Sequence changes in a minibinder against a Pseudomonadota esterase

The target was an esterase from Pseudomonadota.

Target sequence: MTNTILYIHGLNSSPASTKASQLIAAMTDRGLQNQLRVPALHHHPRQAIAQLEALIAELGRPTLVGSSLGGYYATHLAERHGLKALLINPAVLPHELFDGYLGTQTNHYSGETWELTEDHVAALAELAVEPPADPARYQVWLQTGDETLDYRRAQAYYRHCALRIEAGGDHGFQGFAERLPMLFAFAGIASVS

Starting minibinder: MIIQAKLLVVDEDIDDYEINDDTVNVVWVFVKNLEQLKEAIDGLREDGRRIVSIKLRYLESFQ

Modelled complex:
């Protein structure tokens, strides 16, 4: 079975984001683009999860790589399917914070507008899991300069997982491309020599 | 200059005789100076963790 990566982007993001683009470019440069899936997710959590479940069924046992809200989705799916997950500045229990986000949203890449409603918040709450049952499945990458999410929430929630904490940086995870070798090692992706 | 700290941590309620592979977690911390390292350690302590061991390495850049 070939090792694969399923990349899960965050809220109002897309496969065109900086991190997704860097991962796509790195896999393409190695001739490994068929071992990577980077879906454009629907804004509603139930639809996004349905998209991801379909891809997991197609791929078998992908390694999940989730950024921000995508890290929350990755945790839910990793617990449900027994998958490995690498989490980048992940959101933790975002439904507890999303009351401040209710209303009109704009996708930063497509320009599409949509309404974040109480149903979105309820859908996020449905995905909540206990702190990871098998912490060994996870690597959690945090930058303390994250201006969007308080990294200490993820530090506490994933406290028994492998944590990588870098002083400084930002929500986008400054220097992500330079950390790709570690991501590939976690996912079991071979280097082309 | 980057200081890489490999921290072995346990939950604060773990006694010394209970320290083993099942109770210990690894936290990698990357900082530019010892004050940032202290801040990271203080944060872990506030989260109910106790530091069992620290291994420091000096790095010119991320590797």

All structures and effects on binding were computed, and none was measured experimentally.

The first mutant of the starting baseline was D11R+Q36N+R49S. Binder Asp11 had formed a salt bridge with target Arg159 and a hydrogen bond to His160, Gln36 had grazed target Ala167, and Arg49 had lain against Arg159, bonding to its backbone. The combination was a large predicted loss for binding. No reliable pose emerged, leaving the cause uncertain, although an arginine at position 11 may have repelled Arg159.

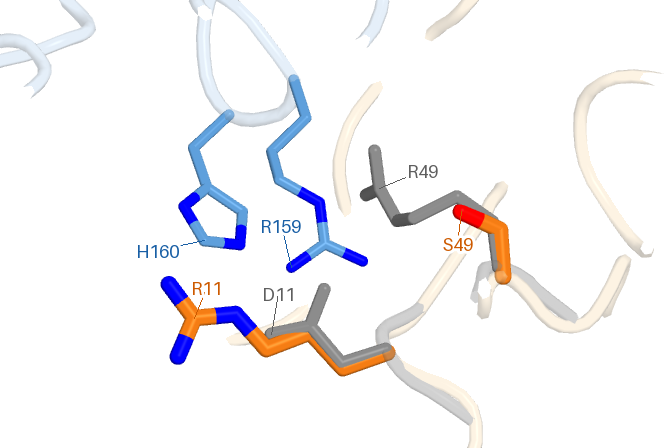
D11R and R49S, overlaid on the earlier pose near Arg159 and His160, with old side chains gray, new ones orange and target residues blue. Each close-up shows one of several predicted models, with close polar atoms joined by dashes; the discussion ignores those that don't recur across predictions.

In N25F+R49M, binder Asn25 had hydrogen-bonded to the backbone of target His160, and Arg49 had held its positive charge close to target Arg159. The pair appeared to help predicted binding and became the baseline. Phe25 rested on His160, and Met49 on both Arg159 and His160. Relief of charge repulsion and added nonpolar contact could each have contributed.

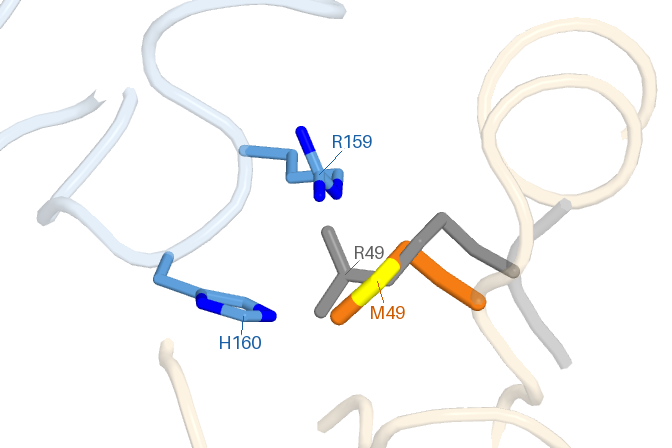
R49M beside target Arg159 and His160.

F30Y+A40L altered binder Phe30, which lay over target Arg164 and Glu166 in the second strand, and helical Ala40, which scarcely reached target Gln155. The changes improved predicted binding and were carried forward. Tyr30 kept the backbone bonds to target Ile165 and Ala167 and added a hydrogen bond to Arg164, while Leu40 reached target Tyr151 and Ile165. Either the hydroxyl or the fuller hydrophobic packing might have been responsible.

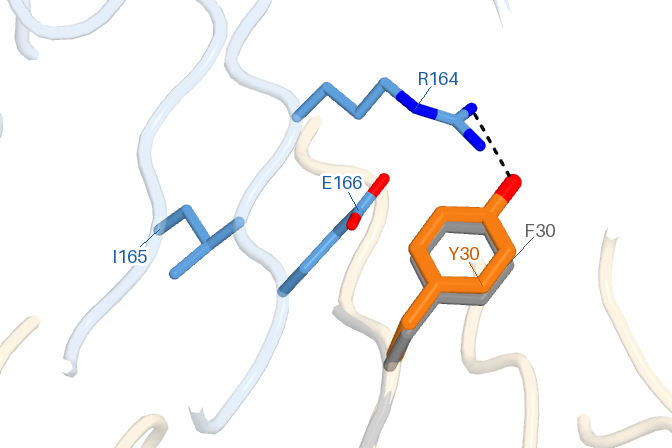
F30Y with target Arg164, Ile165 and Glu166.

In V26R+F62I, binder Val26 had paired through its backbone with target Leu163, and loop residue Phe62 had touched target Arg164 and Arg179. The computed strength of binding persisted, and the baseline was retained. Arg26 kept the pairing, which needs no particular side chain. Ile62 met target Glu166 and Arg179 while binder Trp28 took up contact with Arg164, apparently an even exchange.

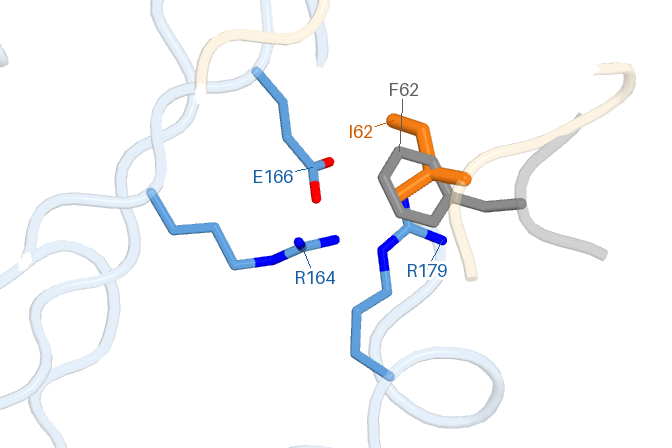
F62I among target Arg164, Glu166 and Arg179.

D15K+F62I combined the same replacement of Phe62 with a charge reversal at binder Asp15, a loop residue without stable target contact. With these changes, the modelled complex was essentially no different, and neither was adopted. Lys15 also stayed clear of the target, probably making its charge unimportant. Ile62 again met Glu166 and Arg179, and the backbone of binder Gln63 bonded to target Arg164.

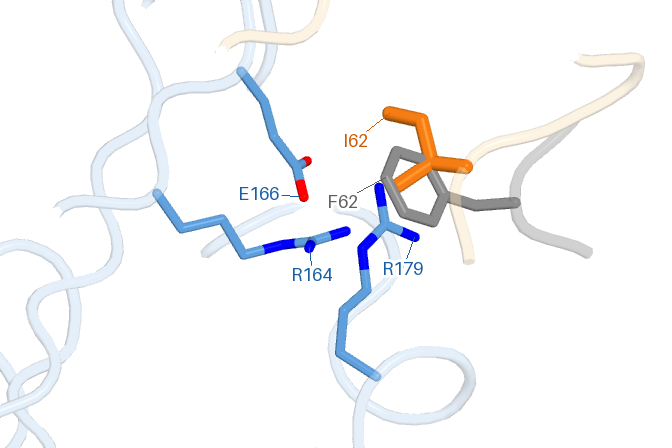
F62I with target Arg164, Glu166 and Arg179.

L40Y+E46W changed the binder helix, where Leu40 had nestled against target Tyr151 and Ile165 and Glu46 had formed a salt bridge with target Arg152. The mutant was a large loss for predicted binding and was discarded. Tyr40 hydrogen-bonded to target Gln155, but Trp46 found no lasting partner, and binder Val26 and Val27 lost their contacts with target Leu163. The bulkier ring may have disturbed the strand pairing, and the missing salt bridge could also have mattered.

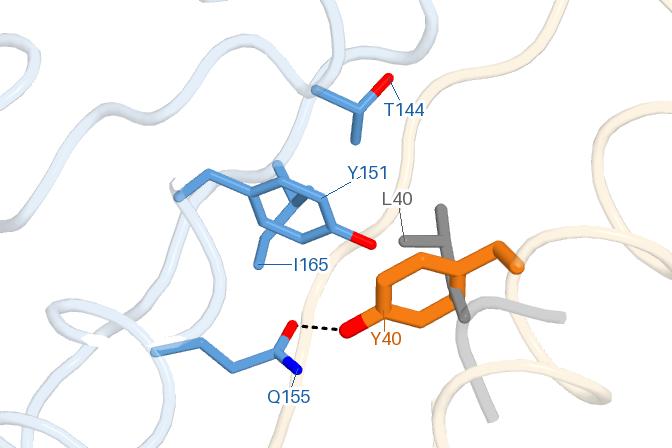
L40Y near target Thr144, Tyr151, Gln155 and Ile165.

V26R+G43A+F62I revisited binder Val26 and Phe62, neighbors of target Leu163 and of Arg164 and Arg179 respectively, and added a methyl group at Gly43, which had only brushed target Gln155. The set seemed binding-neutral in the prediction and was not kept. Ala43 touched target Arg152, while Arg26 and Ile62 behaved as before. Since V26R+F62I was also neutral, the extra contact seemed to be worth little.

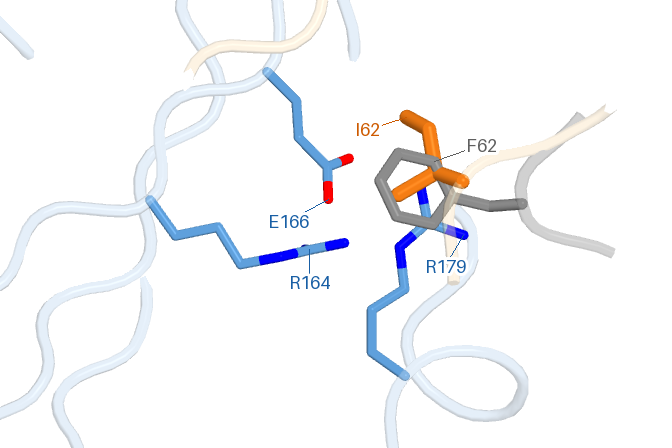
F62I beside target Arg164, Glu166 and Arg179.

L34F+F62I involved binder Leu34, a helix residue with no persistent target contact, and Phe62, which lay against target Arg164 and Arg179. The changes had no appreciable effect on predicted binding, so the baseline stood. Phe34 remained outside the interface, which probably explained its tolerance, and Ile62 shifted to Glu166 and Arg179.

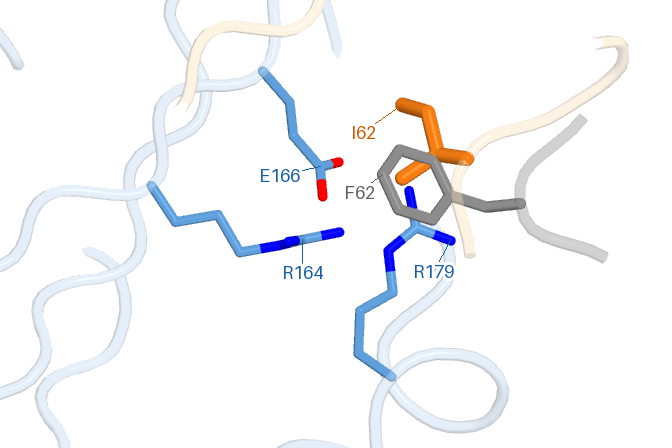
F62I and the target residues Arg164, Glu166 and Arg179.

In Y30H+Q36S, binder Tyr30 had covered target Arg164 and Glu166 and hydrogen-bonded to the former, whereas Gln36 had barely reached target Ala167. The predicted strength of binding shrank sharply, and the mutant was dropped. His30 preserved the backbone pairing but left Arg164, Ser36 made no stable contact, and binder Phe62 lost target Arg179. The smaller, more polar ring may have covered this surface poorly, although Q36S was not tested separately.

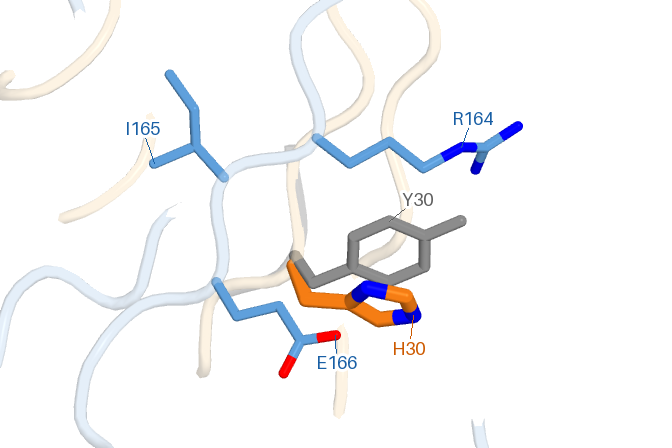
Y30H with target Arg164, Ile165 and Glu166.

Y30F+F62Y removed the hydroxyl from binder Tyr30, hydrogen-bonded to target Arg164, and added one to Phe62, which touched Arg164 and Arg179. The resulting complex was predicted to be about as tight, and the baseline was unchanged. Phe30 still covered Arg164 and Glu166, and Tyr62 met Glu166 and Arg179. Unless the changes offset each other, the ring at position 30 mattered more than its hydrogen bond.

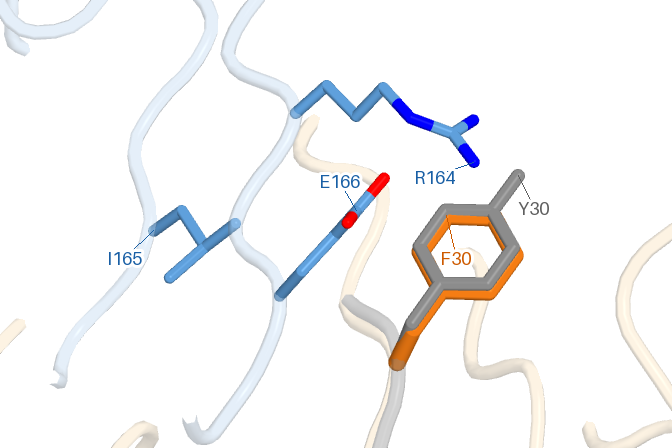
Y30F beside target Arg164, Ile165 and Glu166.

In D11S+M49E, binder Asp11 had hydrogen-bonded to target His160, and Met49 had leaned on target Arg159 and His160. The pair was a large computed loss for binding and was rejected. Ser11 kept the hydrogen bond, and Glu49 formed a salt bridge with Arg159 but left His160. Binder Val26 also lost its pairing with target Leu163. An exposed charge pair perhaps could not replace methionine's packing, though losing Asp11 may have contributed.

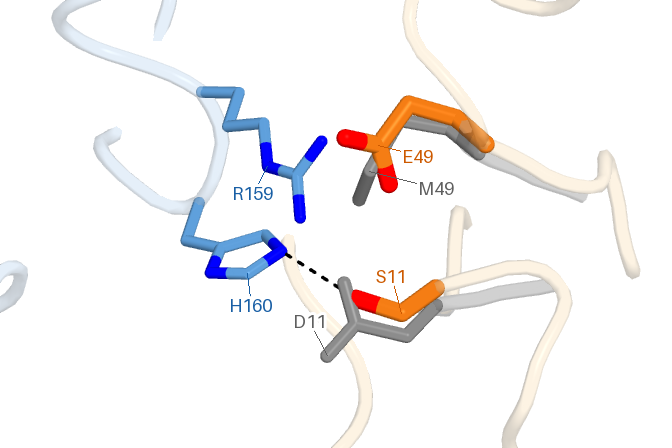
M49E and D11S near target Arg159 and His160.

F25D+G43N put polar side chains in place of binder Phe25, which rested on target His160, and Gly43, which skirted target Gln155. In the prediction this seemed to hurt binding, and the baseline was kept. Asp25 hydrogen-bonded to His160, while Asn43 bonded to target Tyr151 and Gln155. However, binder Asp11 lost its bond to His160, Val26 its pairing with Leu163, and Leu40 its contact with Tyr151. The new polar bonds apparently did not repay these disruptions.

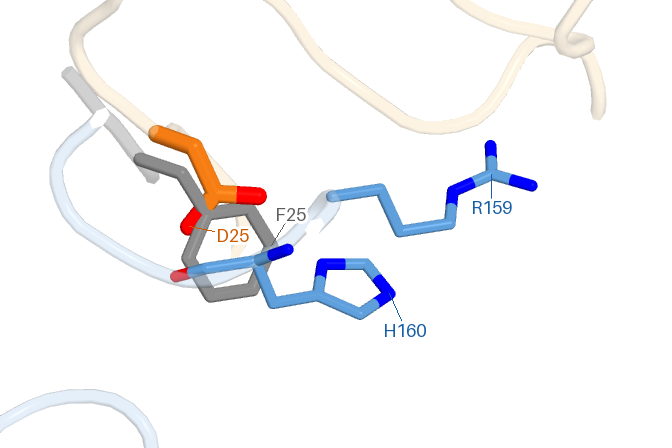
F25D beside target Arg159 and His160.

V26R+V31A+F62I changed binder Val31, a second-strand residue lying against target Ala167, along with Val26, paired with Leu163, and Phe62, beside Arg164 and Arg179. The changes improved modelled binding, and all were carried into the baseline. Arg26 and Ile62 made their earlier contacts, Ala31 only grazed Ala167, and binder Leu40 moved from Tyr151 and Ile165 onto Ala167. Because V26R+F62I alone had been neutral, the gain pointed to V31A in this background. The smaller side chain may have let the helix settle differently.

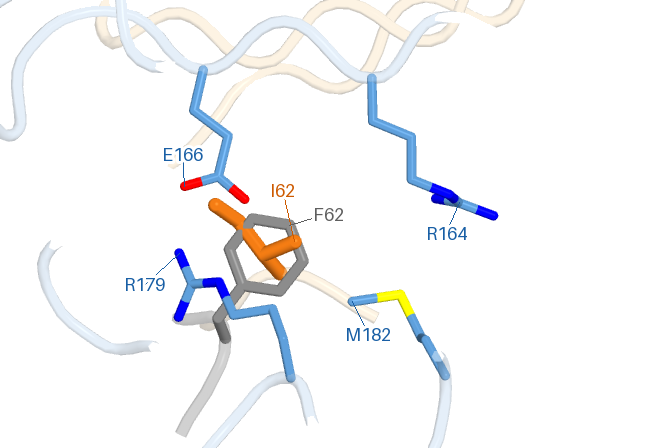
F62I among target Arg164, Glu166, Arg179 and Met182.

In F25D+A31V+L40A, binder Phe25 had rested on target His160, Ala31 had grazed target Ala167, and Leu40 had pressed against that same alanine. The computed strength of binding fell steeply, and the changes were discarded. Asp25 hydrogen-bonded to His160 and Val31 regained Ala167, but Ala40 had no stable contact. Removing large hydrophobic groups and undoing V31A were both plausible causes, and their shares could not be separated.

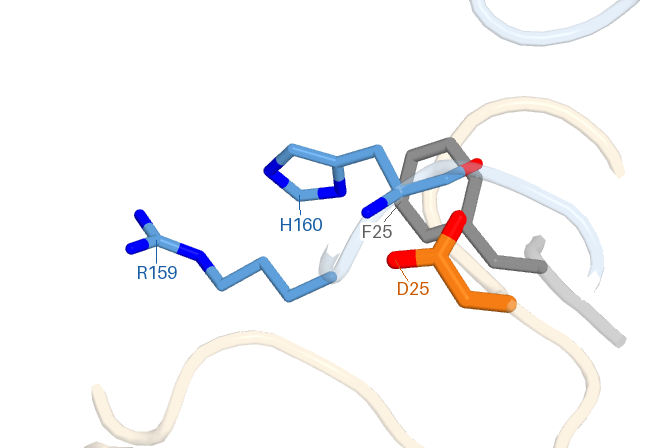
F25D with target Arg159 and His160.

L40Y+D47E enlarged binder Leu40, which contacted target Ala167, and Asp47, which hydrogen-bonded to target Gln155 and touched Ala156. With these changes, the predicted complex was much weaker, and the baseline was retained. Tyr40 contacted target Tyr151, Gln155 and Ile165, and Glu47 formed a salt bridge with target Arg152. Yet binder Asp11 left His160, and Arg26 lost its pairing with Leu163. Both Tyr40 mutants thus broke the same backbone link, suggesting that tyrosine was too bulky here, although it was never tested alone.

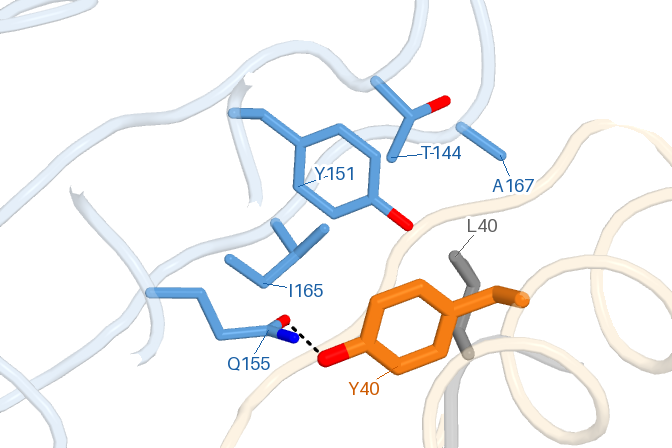
L40Y near target Thr144, Tyr151, Gln155, Ile165 and Ala167.

In L8K+V29L+L34F, binder Leu8 and Leu34 had lacked stable target contacts, and Val29 had just reached target Ile165. The combination was binding-neutral by prediction and was not adopted. Lys8 and Phe34 stayed out of contact. Leu29 leaned on Ile165, but binder Val27 lost that residue and Leu40 lost Ala167, so packing seemed to be redistributed without net gain.

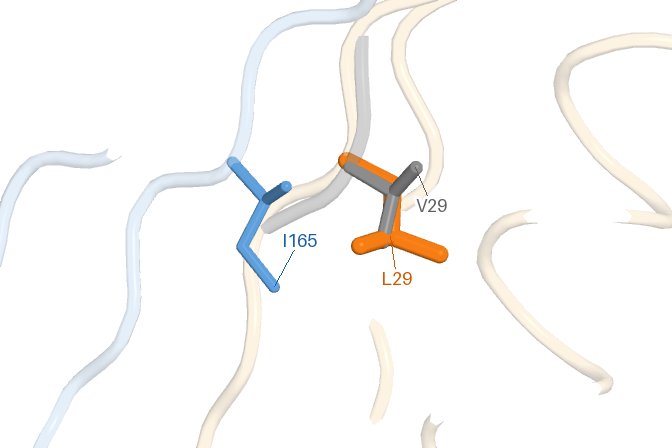
V29L beside target Ile165.

The best design carried N25F+V26R+F30Y+V31A+A40L+R49M+F62I. It had a confidently modelled interface and was predicted to bind far better than the starting minibinder.

Final minibinder: MIIQAKLLVVDEDIDDYEINDDTVFRVWVYAKNLEQLKELIDGLREDGMRIVSIKLRYLESIQ

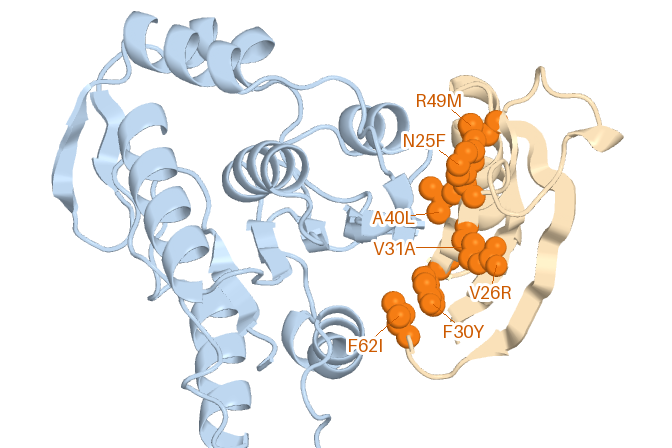
The final complex, with the target pale blue, the binder pale orange and side chains that differ from the start as orange spheres.

Overall, the predictions favored a binder strand paired through residues 26, 28 and 30 with target Leu163, Ile165 and Ala167, with Val27 and Trp28 packing alongside. They favored tyrosine or phenylalanine at binder position 30, alanine at 31 and leucine at 40. Around target Arg159 and His160, the preferred arrangement was nonpolar Phe25 and Met49 with Asp11 retained. Binder Leu44, Glu46 and Asp47 supplied contacts to the target helix at Arg152, Gln155 and Ala156. Positions 8, 15, 34 and 62 and the side chain at 26 tolerated the replacements tried.

The changes to avoid, each seen only in combination, were replacement of Asp11, aspartate at 25, histidine at 30, tyrosine or alanine at 40, and glutamate at 49. New hydrogen bonds and salt bridges did not rescue predicted binding in any mutant that lost the backbone link from residue 26 to target Leu163.